# Mutating a nanobody against cytidine deaminase

The target was cytidine deaminase from Nonomuraea.

Target sequence: MTVGARSAICSSIAARPHEETAVARDIDFDLIKEAKELASRCYDGKNHHVAAAARAPDGRTVVGMSVSHFLGGPCAEVVIIGSAAAQRIYELTTMVVVGLAGRVLIPPCGRCRQALFDYFPSMDILIGDPPAVIPIAELLPLPYRRWLTDPRGVSSMGGNHEDPFAGR

Starting nanobody, numbered sequentially rather than by an antibody scheme: QVQLQESGGGLVQAGGSLRLSCAASAAVSRLYMMGWYRQAPGKERAAAAAAWDDGDILAADSVKGRFTISRDNAKNTVYLQMNSLKPEDTAVYYCAARLTRENRRRYWGQGTQVTVSS

Predicted structure:
């Protein structure tokens, strides 16, 4: 019982070589597991049905639960965007969304596909059983673009998306 | 710190089977995650299957139904039962582990060669 004064706690600050790389095409099993663990701990059966997890380029994880509300509460994906920003995380490379208390990897809804594409156009989404890696752009091949309906709309777009016609 | 030693690789005919083992030495009584990755010639290392300390598992599509991952937590050992082997399964198979849920560092074994002849 007394073995547990872990030097790992004391050595968590110690410089350690990075022996792993984050590869966009590799299936991030750890991210999926984090989303499923969140769903298992935090599913309430009433207002918070969907869990999501996202990976930053530096390896940090951001998680979120959906908020159900008749006035349009945010999906877990949108909660993650806000939570990431609160941690000064402005880039996310991979996201997974789980439903049915963590049993299924679900695609983002259409609203969230637009938001994720606008903020993180190179993001990969993990979907399905077995898990597959699908770029957000493939889930939204013809995204809505405000600059197509308002010439000044480009400057008011959310996220890090740039006008594809800049410099023409 | 985690040290990983793979065993069980080798040459096998197509349609055959192999069982890979990976024994871990670590300061903890149970590793958070143990898994198998593989790297075919000219390809990037890819995840094949993983198992967590709560019994949950994930497997890639390319191996689902043919490969089975299992763990013996008392021995900190993970196994990969590989059935119905194809020449495409030829690769170096690497054991991977994570020590705790909070520590995201992934430890790797030296790899074991699996060669499937036609």
């Amino acid at each position: 019982m007394t073995v547990g004064a872990r030097s790992a706690i004391c050595s968590s600050i110690a410089a350690r070589p990075h022996e792993e790389t984050a590869v966009a095409r590799d299936i991030d099993f750890d991210l999926i597991k984090e989303a499923k663990e969140l769903a298992s701990r935090c599913y309430d059966g009433k207002n918070h049905h969907v869990a999501a997890a996202a990976r930053a380029p530096d390896g940090r994880t951001v998680v979120g639960m959906s908020v159900s509300h008749f006035l349009g509460g945010p999906c877990a994906e949108v909660v993650i965007i806000g939570s990431a920003a609160a941690q000064r995380i402005y880039e996310l490379t991979t996201m997974v969304v789980v439903g049915l208390a963590g049993r299924v990897l679900i695609p983002p809804c259409g609203r969230c596909r637009q938001a994720l594409f606008d903020y993180f156009p190179s993001m990969d989404i993990l979907i399905g059983d077995p898990p597959a890696v699908i770029p957000i752009a493939e889930l939204l091949p013809l995204p809505y673009r405000r600059w197509l309906t308002d010439p000044r709309g480009v400057s008011s777009m959310g996220g890090n998306h740039e006008d594809p016609f800049a410099g023409r | 710190q985690v040290q990983l030693q793979e065993s069980g690789g080798g040459l096998v005919q197509a349609g055959g089977s192999l069982r890979l083992s990976c024994a871990a030495s670590a300061a903890v009584s149970r590793l958070y995650m143990m898994g198998w990755y593989r790297q075919a010639p000219g390809k990037e290392r890819a995840a094949a299957a993983a198992a967590w300390d709560d019994g949950d598992i994930l497997a890639a599509d390319s191996v689902k139904g043919r490969f089975t991952i299992s763990r013996d937590n008392a021995k900190n050992t993970v196994y990969l039962q590989m059935n119905s082997l194809k020449p495409e399964d030829t690769a170096v198979y690497y054991c991977a582990a994570r020590l705790t849920r909070e520590n995201r560092r992934r430890y790797w074994g030296q790899g074991t060669q699996v060669t499937v002849s036609s």

All structures and binding outcomes described here were computed, and none has been measured.

Step 1. W52K changed a tryptophan in the binder's CDR2 that lay against target F29 and K33. Set against the starting design, the variant was predicted to be a far weaker binder and was dropped. It could not be placed reliably on the target. Lysine probably gave up a broad packing surface while bringing a positive charge close to K33.

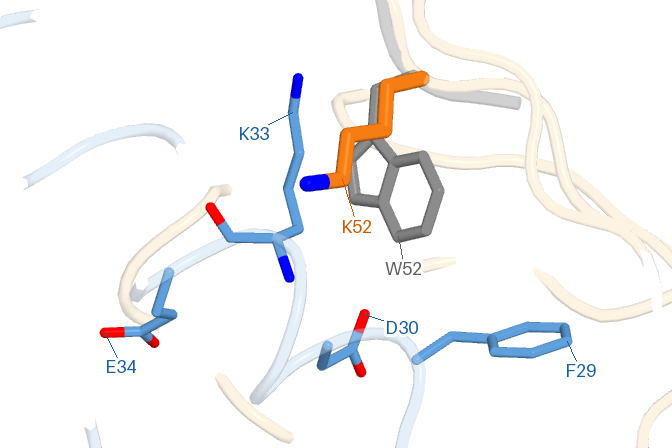
W52K overlaid on the earlier pose, with the old side chain gray, the new one orange, and target F29, D30, K33 and E34 blue. The close-ups each come from a single predicted structure, whose polar contacts are dashed; the text goes by what most predictions agree on, which may be fewer bonds.

Step 2. R106H replaced a CDR3 arginine that formed a salt bridge with target D30. The mutation was strongly unfavorable for predicted binding, so the starting design stayed. No dependable pose emerged, but histidine is shorter and mostly uncharged, and it probably could not maintain the salt bridge.

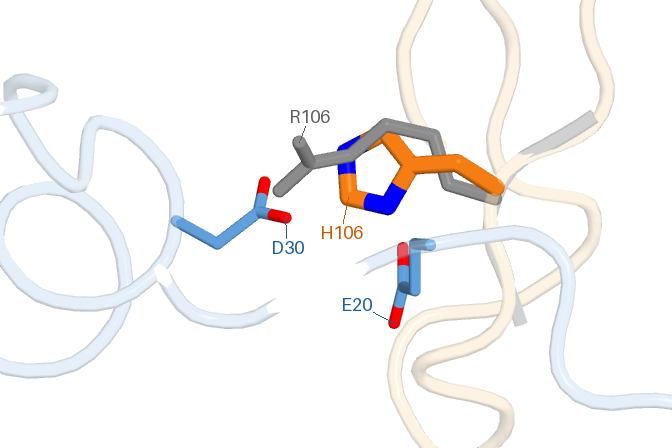
R106H overlaid on the earlier pose, with target E20 and D30.

Step 3. A59Y enlarged a CDR2 alanine that only grazed target F29, P130 and P131. Introducing it improved predicted binding, and the variant became the best design so far. The tyrosine brushed the same residues just as lightly, so the contacts did not explain the gain.

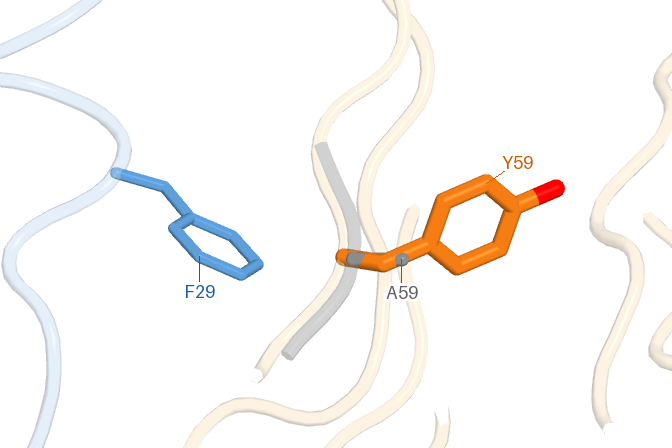
A59Y beside target F29.

Step 4. L58R/R104E altered two loops. In CDR2, L58 had packed against target F29 and I32. In CDR3, R104 had sat near the like-charged target R55 and hydrogen-bonded to target T61 and the backbone of G59. Carrying both mutations, the binder was expected to be far weaker than the best design so far, and neither was kept. The model found no convincing pose. A charge on the hydrophobic patch, the loss of hydrogen bonds, or both could have been responsible.

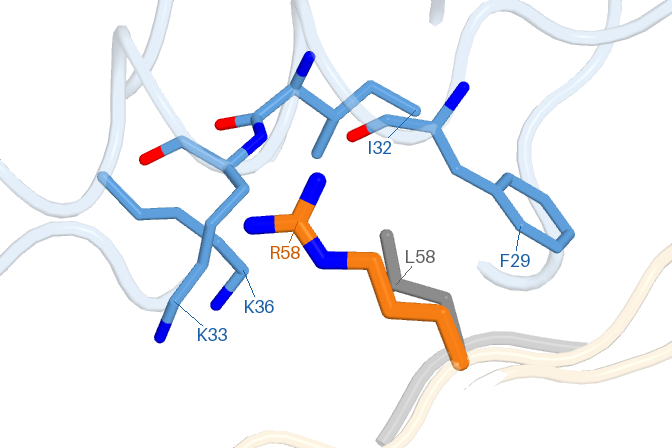
L58R overlaid on the earlier pose, with target F29, I32, K33 and K36.

Step 5. D54F/R101H replaced two charged residues. D54 in CDR2 had formed a salt bridge with target K33 while lying near target E37, and R101 in CDR3 had formed one with E37 while lying near target R41. Against the best design so far, the variant was a much weaker predicted binder and was discarded. Its placement was uncertain. Losing the salt bridges may have outweighed any relief from neighboring like charges, though the two mutations could not be judged separately.

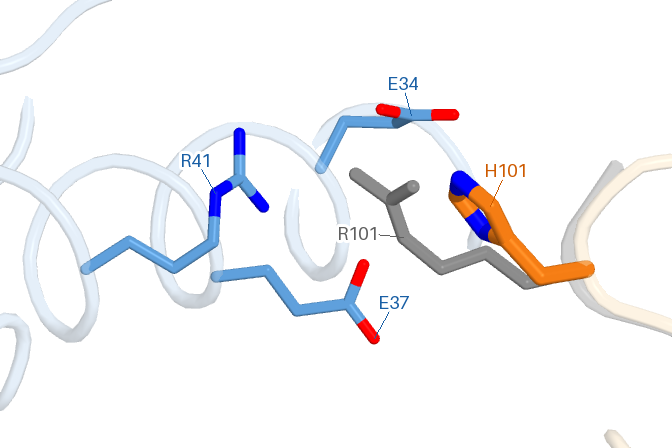
R101H overlaid on the earlier pose, with target E34, E37 and R41.

Step 6. A50V added bulk to a CDR2 alanine resting on target F29. It was about neutral for predicted binding and was not carried forward. Valine also rested on F29, but the binder's pose shifted, suggesting that the interface made room for the larger side chain without profiting from it.

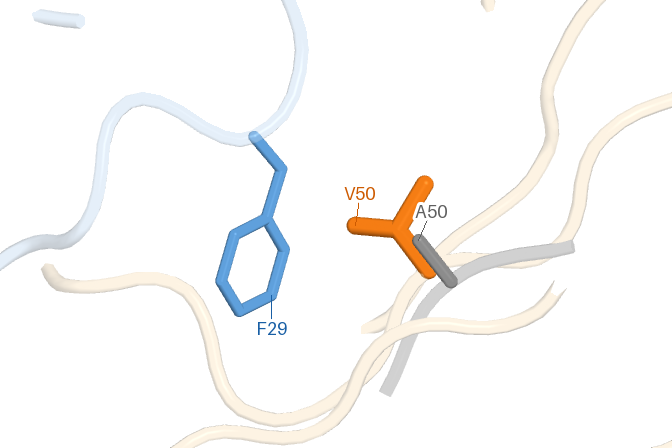
A50V beside target F29.

Step 7. L58Q put a polar amide in place of the binder leucine that lay on target F29 and I32. Introducing it brought a steep decline in predicted binding, and leucine stayed. There was no trustworthy pose to inspect. Since even an uncharged replacement of similar size fared so poorly, this patch probably needed a hydrophobic partner, which would also fit step 4.

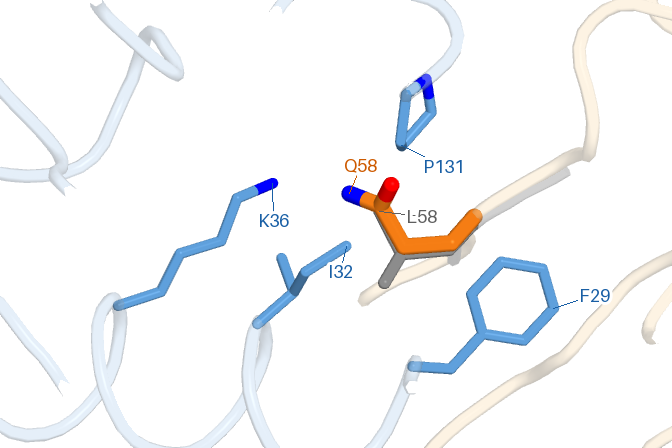
L58Q with target F29, I32, K36 and P131.

Step 8. W52Y/R106K exchanged the binder tryptophan lying against target F29 and K33 and the arginine paired with target D30. With these mutations, the binder was predicted to be stronger than the best design so far, and both were carried forward. Y52 still packed against K33 and added hydrogen bonds to the D30 side chain and the backbones of F29 and D30, while K106 preserved the salt bridge. The new hydrogen bonds were a plausible source of the gain, but neither mutation was tried alone.

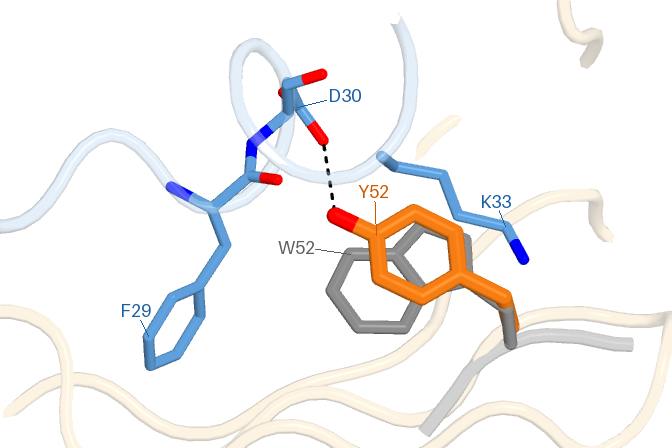
W52Y with target F29, D30 and K33.

Step 9. K106H replaced the binder lysine that now formed a salt bridge with target D30. Compared with the best design so far, the variant was a weaker binder in the model, so lysine remained. Histidine made a hydrogen bond to D30 in place of the salt bridge. Together with step 2, this suggested that position 106 benefited from a full positive charge.

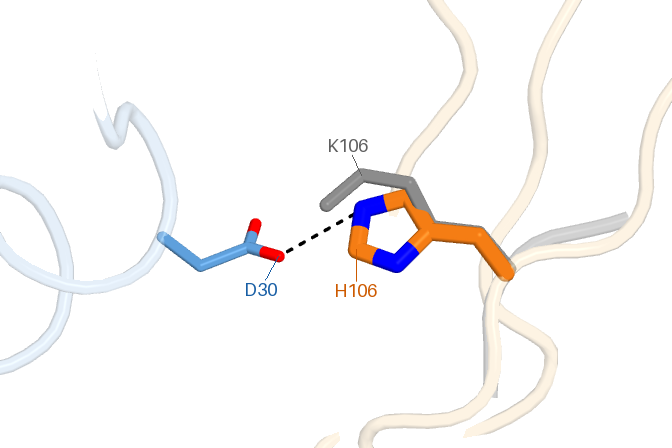
K106H beside target D30.

Step 10. D56L removed a CDR2 aspartate that formed salt bridges with target K33 and K36. The mutation was favorable for predicted binding and joined the best design so far. Leucine packed against both lysines, binder Y32 gained packing on K33, and binder D54 no longer lay close to the like-charged target E37. Lysine has a long hydrocarbon stem beneath its charged tip, and covering these stems may have been worth more than salt bridges that competed with water.

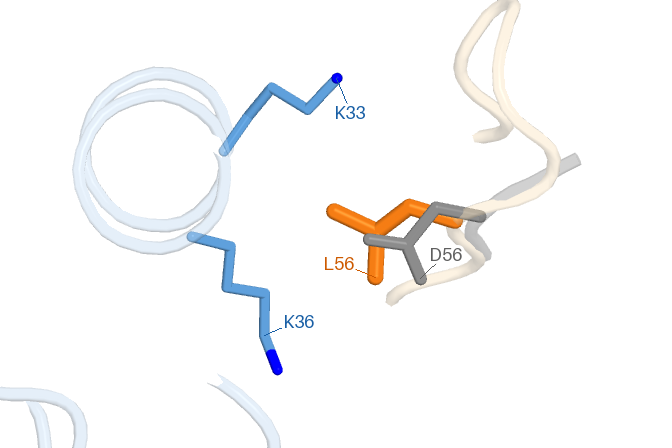
D56L with target K33 and K36.

Step 11. Y59D substituted an acid for the binder tyrosine that skimmed target F29, P130 and P131. Making this change lowered predicted binding, and tyrosine was retained. Aspartate had the same faint contacts, which again left the result unexplained. A small charged group may simply have suited these nonpolar neighbors less well.

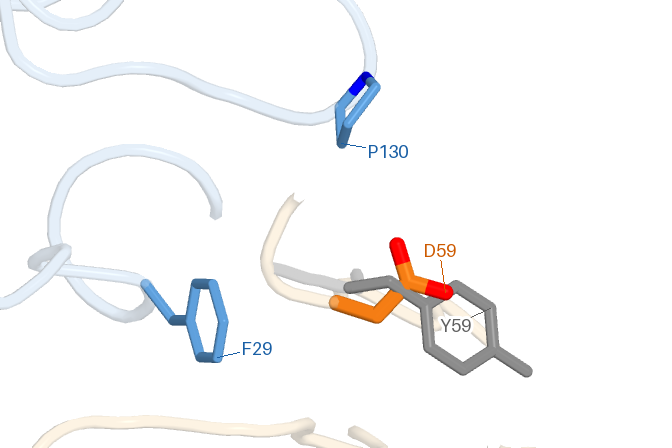
Y59D with target F29 and P130.

Step 12. R101Y changed the CDR3 arginine that paired with target E37 near target R41. Carrying it, the binder was expected to be much weaker than the best design so far, and it was set aside. Y101 packed against and hydrogen-bonded to target E34 instead. Elsewhere, binder Y32 lost its hydrogen bond to E37 and binder D54 again lay near that acid, although binder Y52 gained packing on target D30. The new contacts apparently could not make up for the disruption around E37.

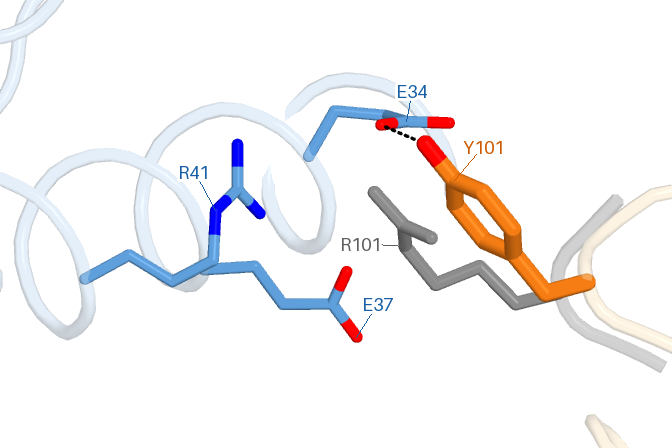
R101Y with target E34, E37 and R41.

Step 13. Y52F removed the hydroxyl from the binder tyrosine, which at this point packed against target F29 and K33 and hydrogen-bonded to the side chain and backbone of target D30. Next to the best design so far, the variant was a weaker predicted binder and was not kept. Phenylalanine preserved the packing but lost the hydrogen bonds, implying that the hydroxyl contributed something beyond the ring.

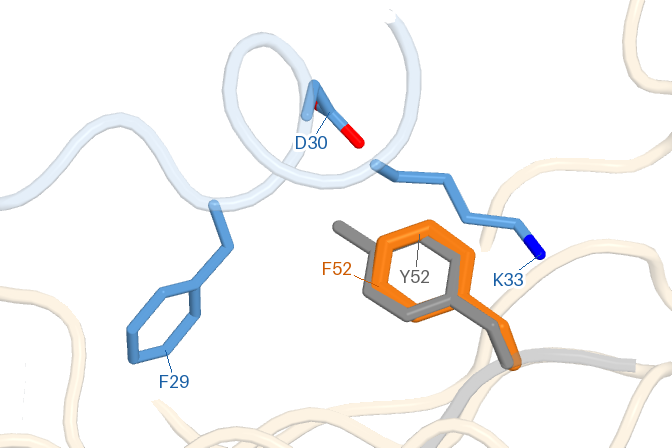
Y52F with target F29, D30 and K33.

Step 14. Y52F/N103S again changed the tyrosine that contacted target F29, D30 and K33, this time along with a CDR3 asparagine that had no consistent target contact. The pair was unfavorable for modelled binding and was dropped. F52 again packed without hydrogen bonds to D30, and S103 found no lasting partner. The missing hydroxyl was the likely cause, as in step 13.

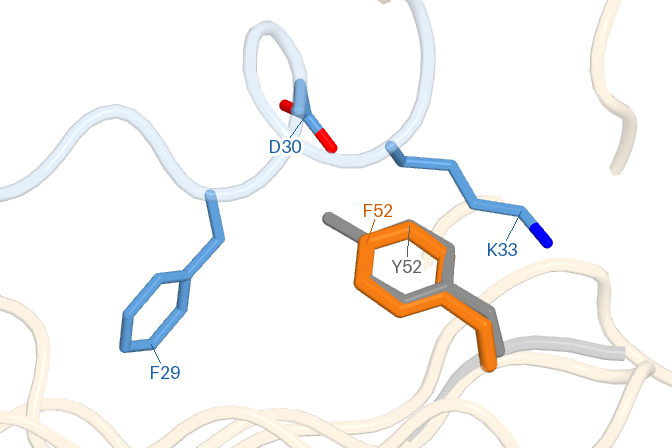
Y52F in the Y52F/N103S variant, with target F29, D30 and K33.

Step 15. Y59F/R104I altered the binder tyrosine at the fringe of target F29, P130 and P131, and the arginine that hydrogen-bonded to the target G59 backbone near R55. Introducing the pair reduced predicted binding, leaving the best design so far unchanged. F59 kept the same glancing contacts, I104 made no stable contact, and binder R101 gained a salt bridge with target E34. Losing the backbone hydrogen bond may have mattered, but an effect of Y59F could not be excluded.

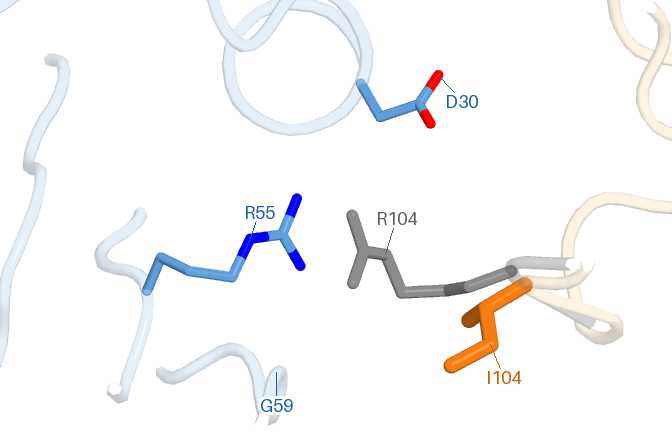
R104I with target D30, R55 and G59.

Step 16. Y32D/D54Q replaced a CDR1 tyrosine that packed against target K33 and hydrogen-bonded to target E37, together with the CDR2 aspartate paired with K33. With both changes, the binder was predicted to be far weaker than the best design so far, and neither was adopted. The model did not settle on a pose. Binder D32 may have repelled E37, and Q54 could not form a salt bridge, but their separate costs were unknown.

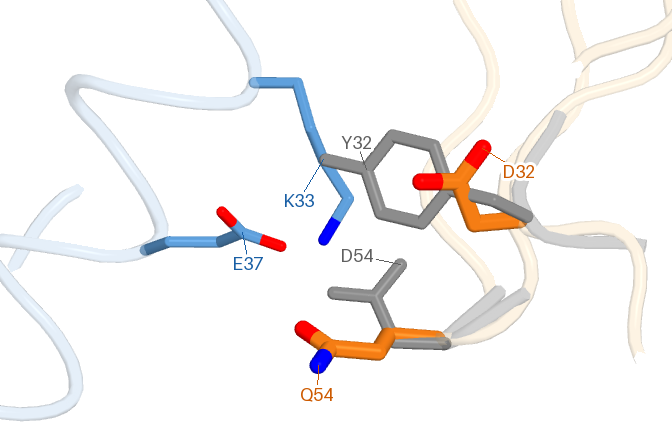
Y32D/D54Q overlaid on the earlier pose, with target K33 and E37.

Step 17. Y107E changed a CDR3 tyrosine that had no persistent contact with the target. The variant was a roughly equivalent predicted binder to the best design so far and did not replace it. Glutamate made no persistent contact either, so this position probably contributed little to the interface.

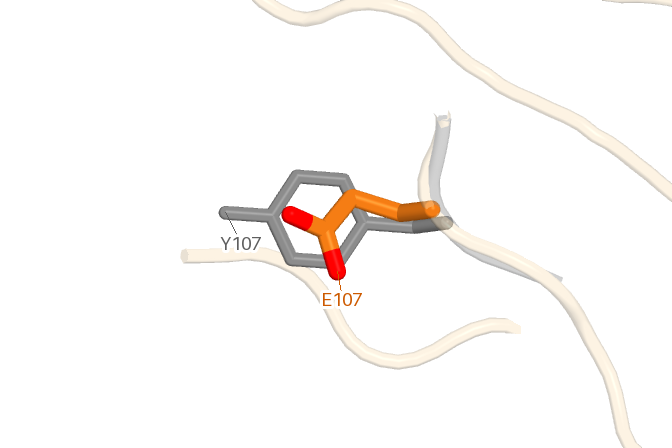
Y107E, with no target residue near enough to draw.

Step 18. Y52E put an acid in place of the binder tyrosine that lay against target F29 and K33 and hydrogen-bonded to D30. It was strongly unfavorable for predicted binding, and tyrosine stayed. No reliable complex was obtained. Glutamate may have repelled D30, but lysine had also fared badly here, so loss of the aromatic ring was the likelier shared cause.

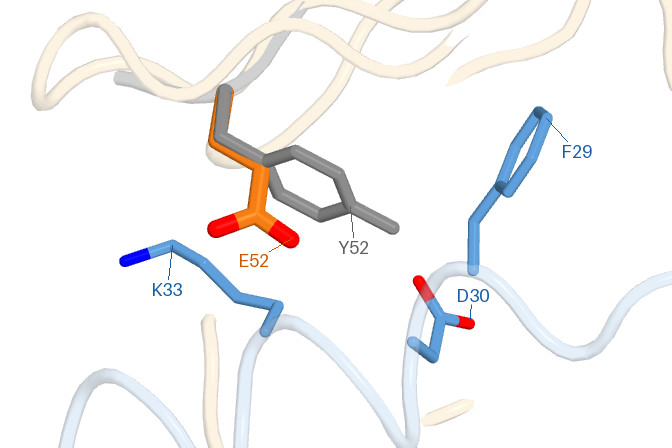
Y52E overlaid on the earlier pose, with target F29, D30 and K33.

The best design overall was the one reached in step 10. It carried W52Y/D56L/A59Y/R106K, had a confidently modelled interface, and was predicted to bind far better than the starting nanobody.

Final sequence: QVQLQESGGGLVQAGGSLRLSCAASAAVSRLYMMGWYRQAPGKERAAAAAAYDDGLILYADSVKGRFTISRDNAKNTVYLQMNSLKPEDTAVYYCAARLTRENRRKYWGQGTQVTVSS

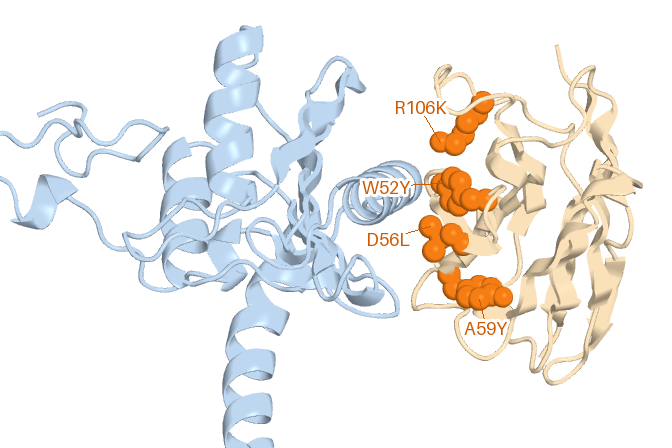
The final complex, with the target pale blue, the binder pale orange, and the side chains that differ from the start as orange spheres.

The predictions favored a binder that covered the target helix running from F29 to R41, with nonpolar and aromatic side chains from CDR2 supplying much of the packing. Binder position 52 did best with an aromatic ring against target F29 and K33, preferably a tyrosine that could also hydrogen-bond to D30. Leucine suited position 58, against target F29 and I32, and position 56, against target K33 and K36. Position 50 accepted alanine or valine, while tyrosine was favored at 59 for reasons the contacts did not reveal.

Around this core, the predictions favored partners for the target's charges: lysine or arginine at binder position 106 for D30, and arginine at 101 for E37. The best design also kept binder Y32 bonded to target E37, D54 to K33, and R104 to the G59 backbone, although these positions were changed only in double mutants. Other contacts went untested, namely binder R98 with target D30, and the framework residues A47 with target D26 and F29, D61 with P130, and K64 with D129 and P130.

The predictions argued against a charged residue at binder position 52, a polar one at 58, an acid at 59, and giving up the positive charge at 101 or 106. They did not reward every salt bridge, however: at position 56, packing against the target's lysines was preferred to pairing with their charges.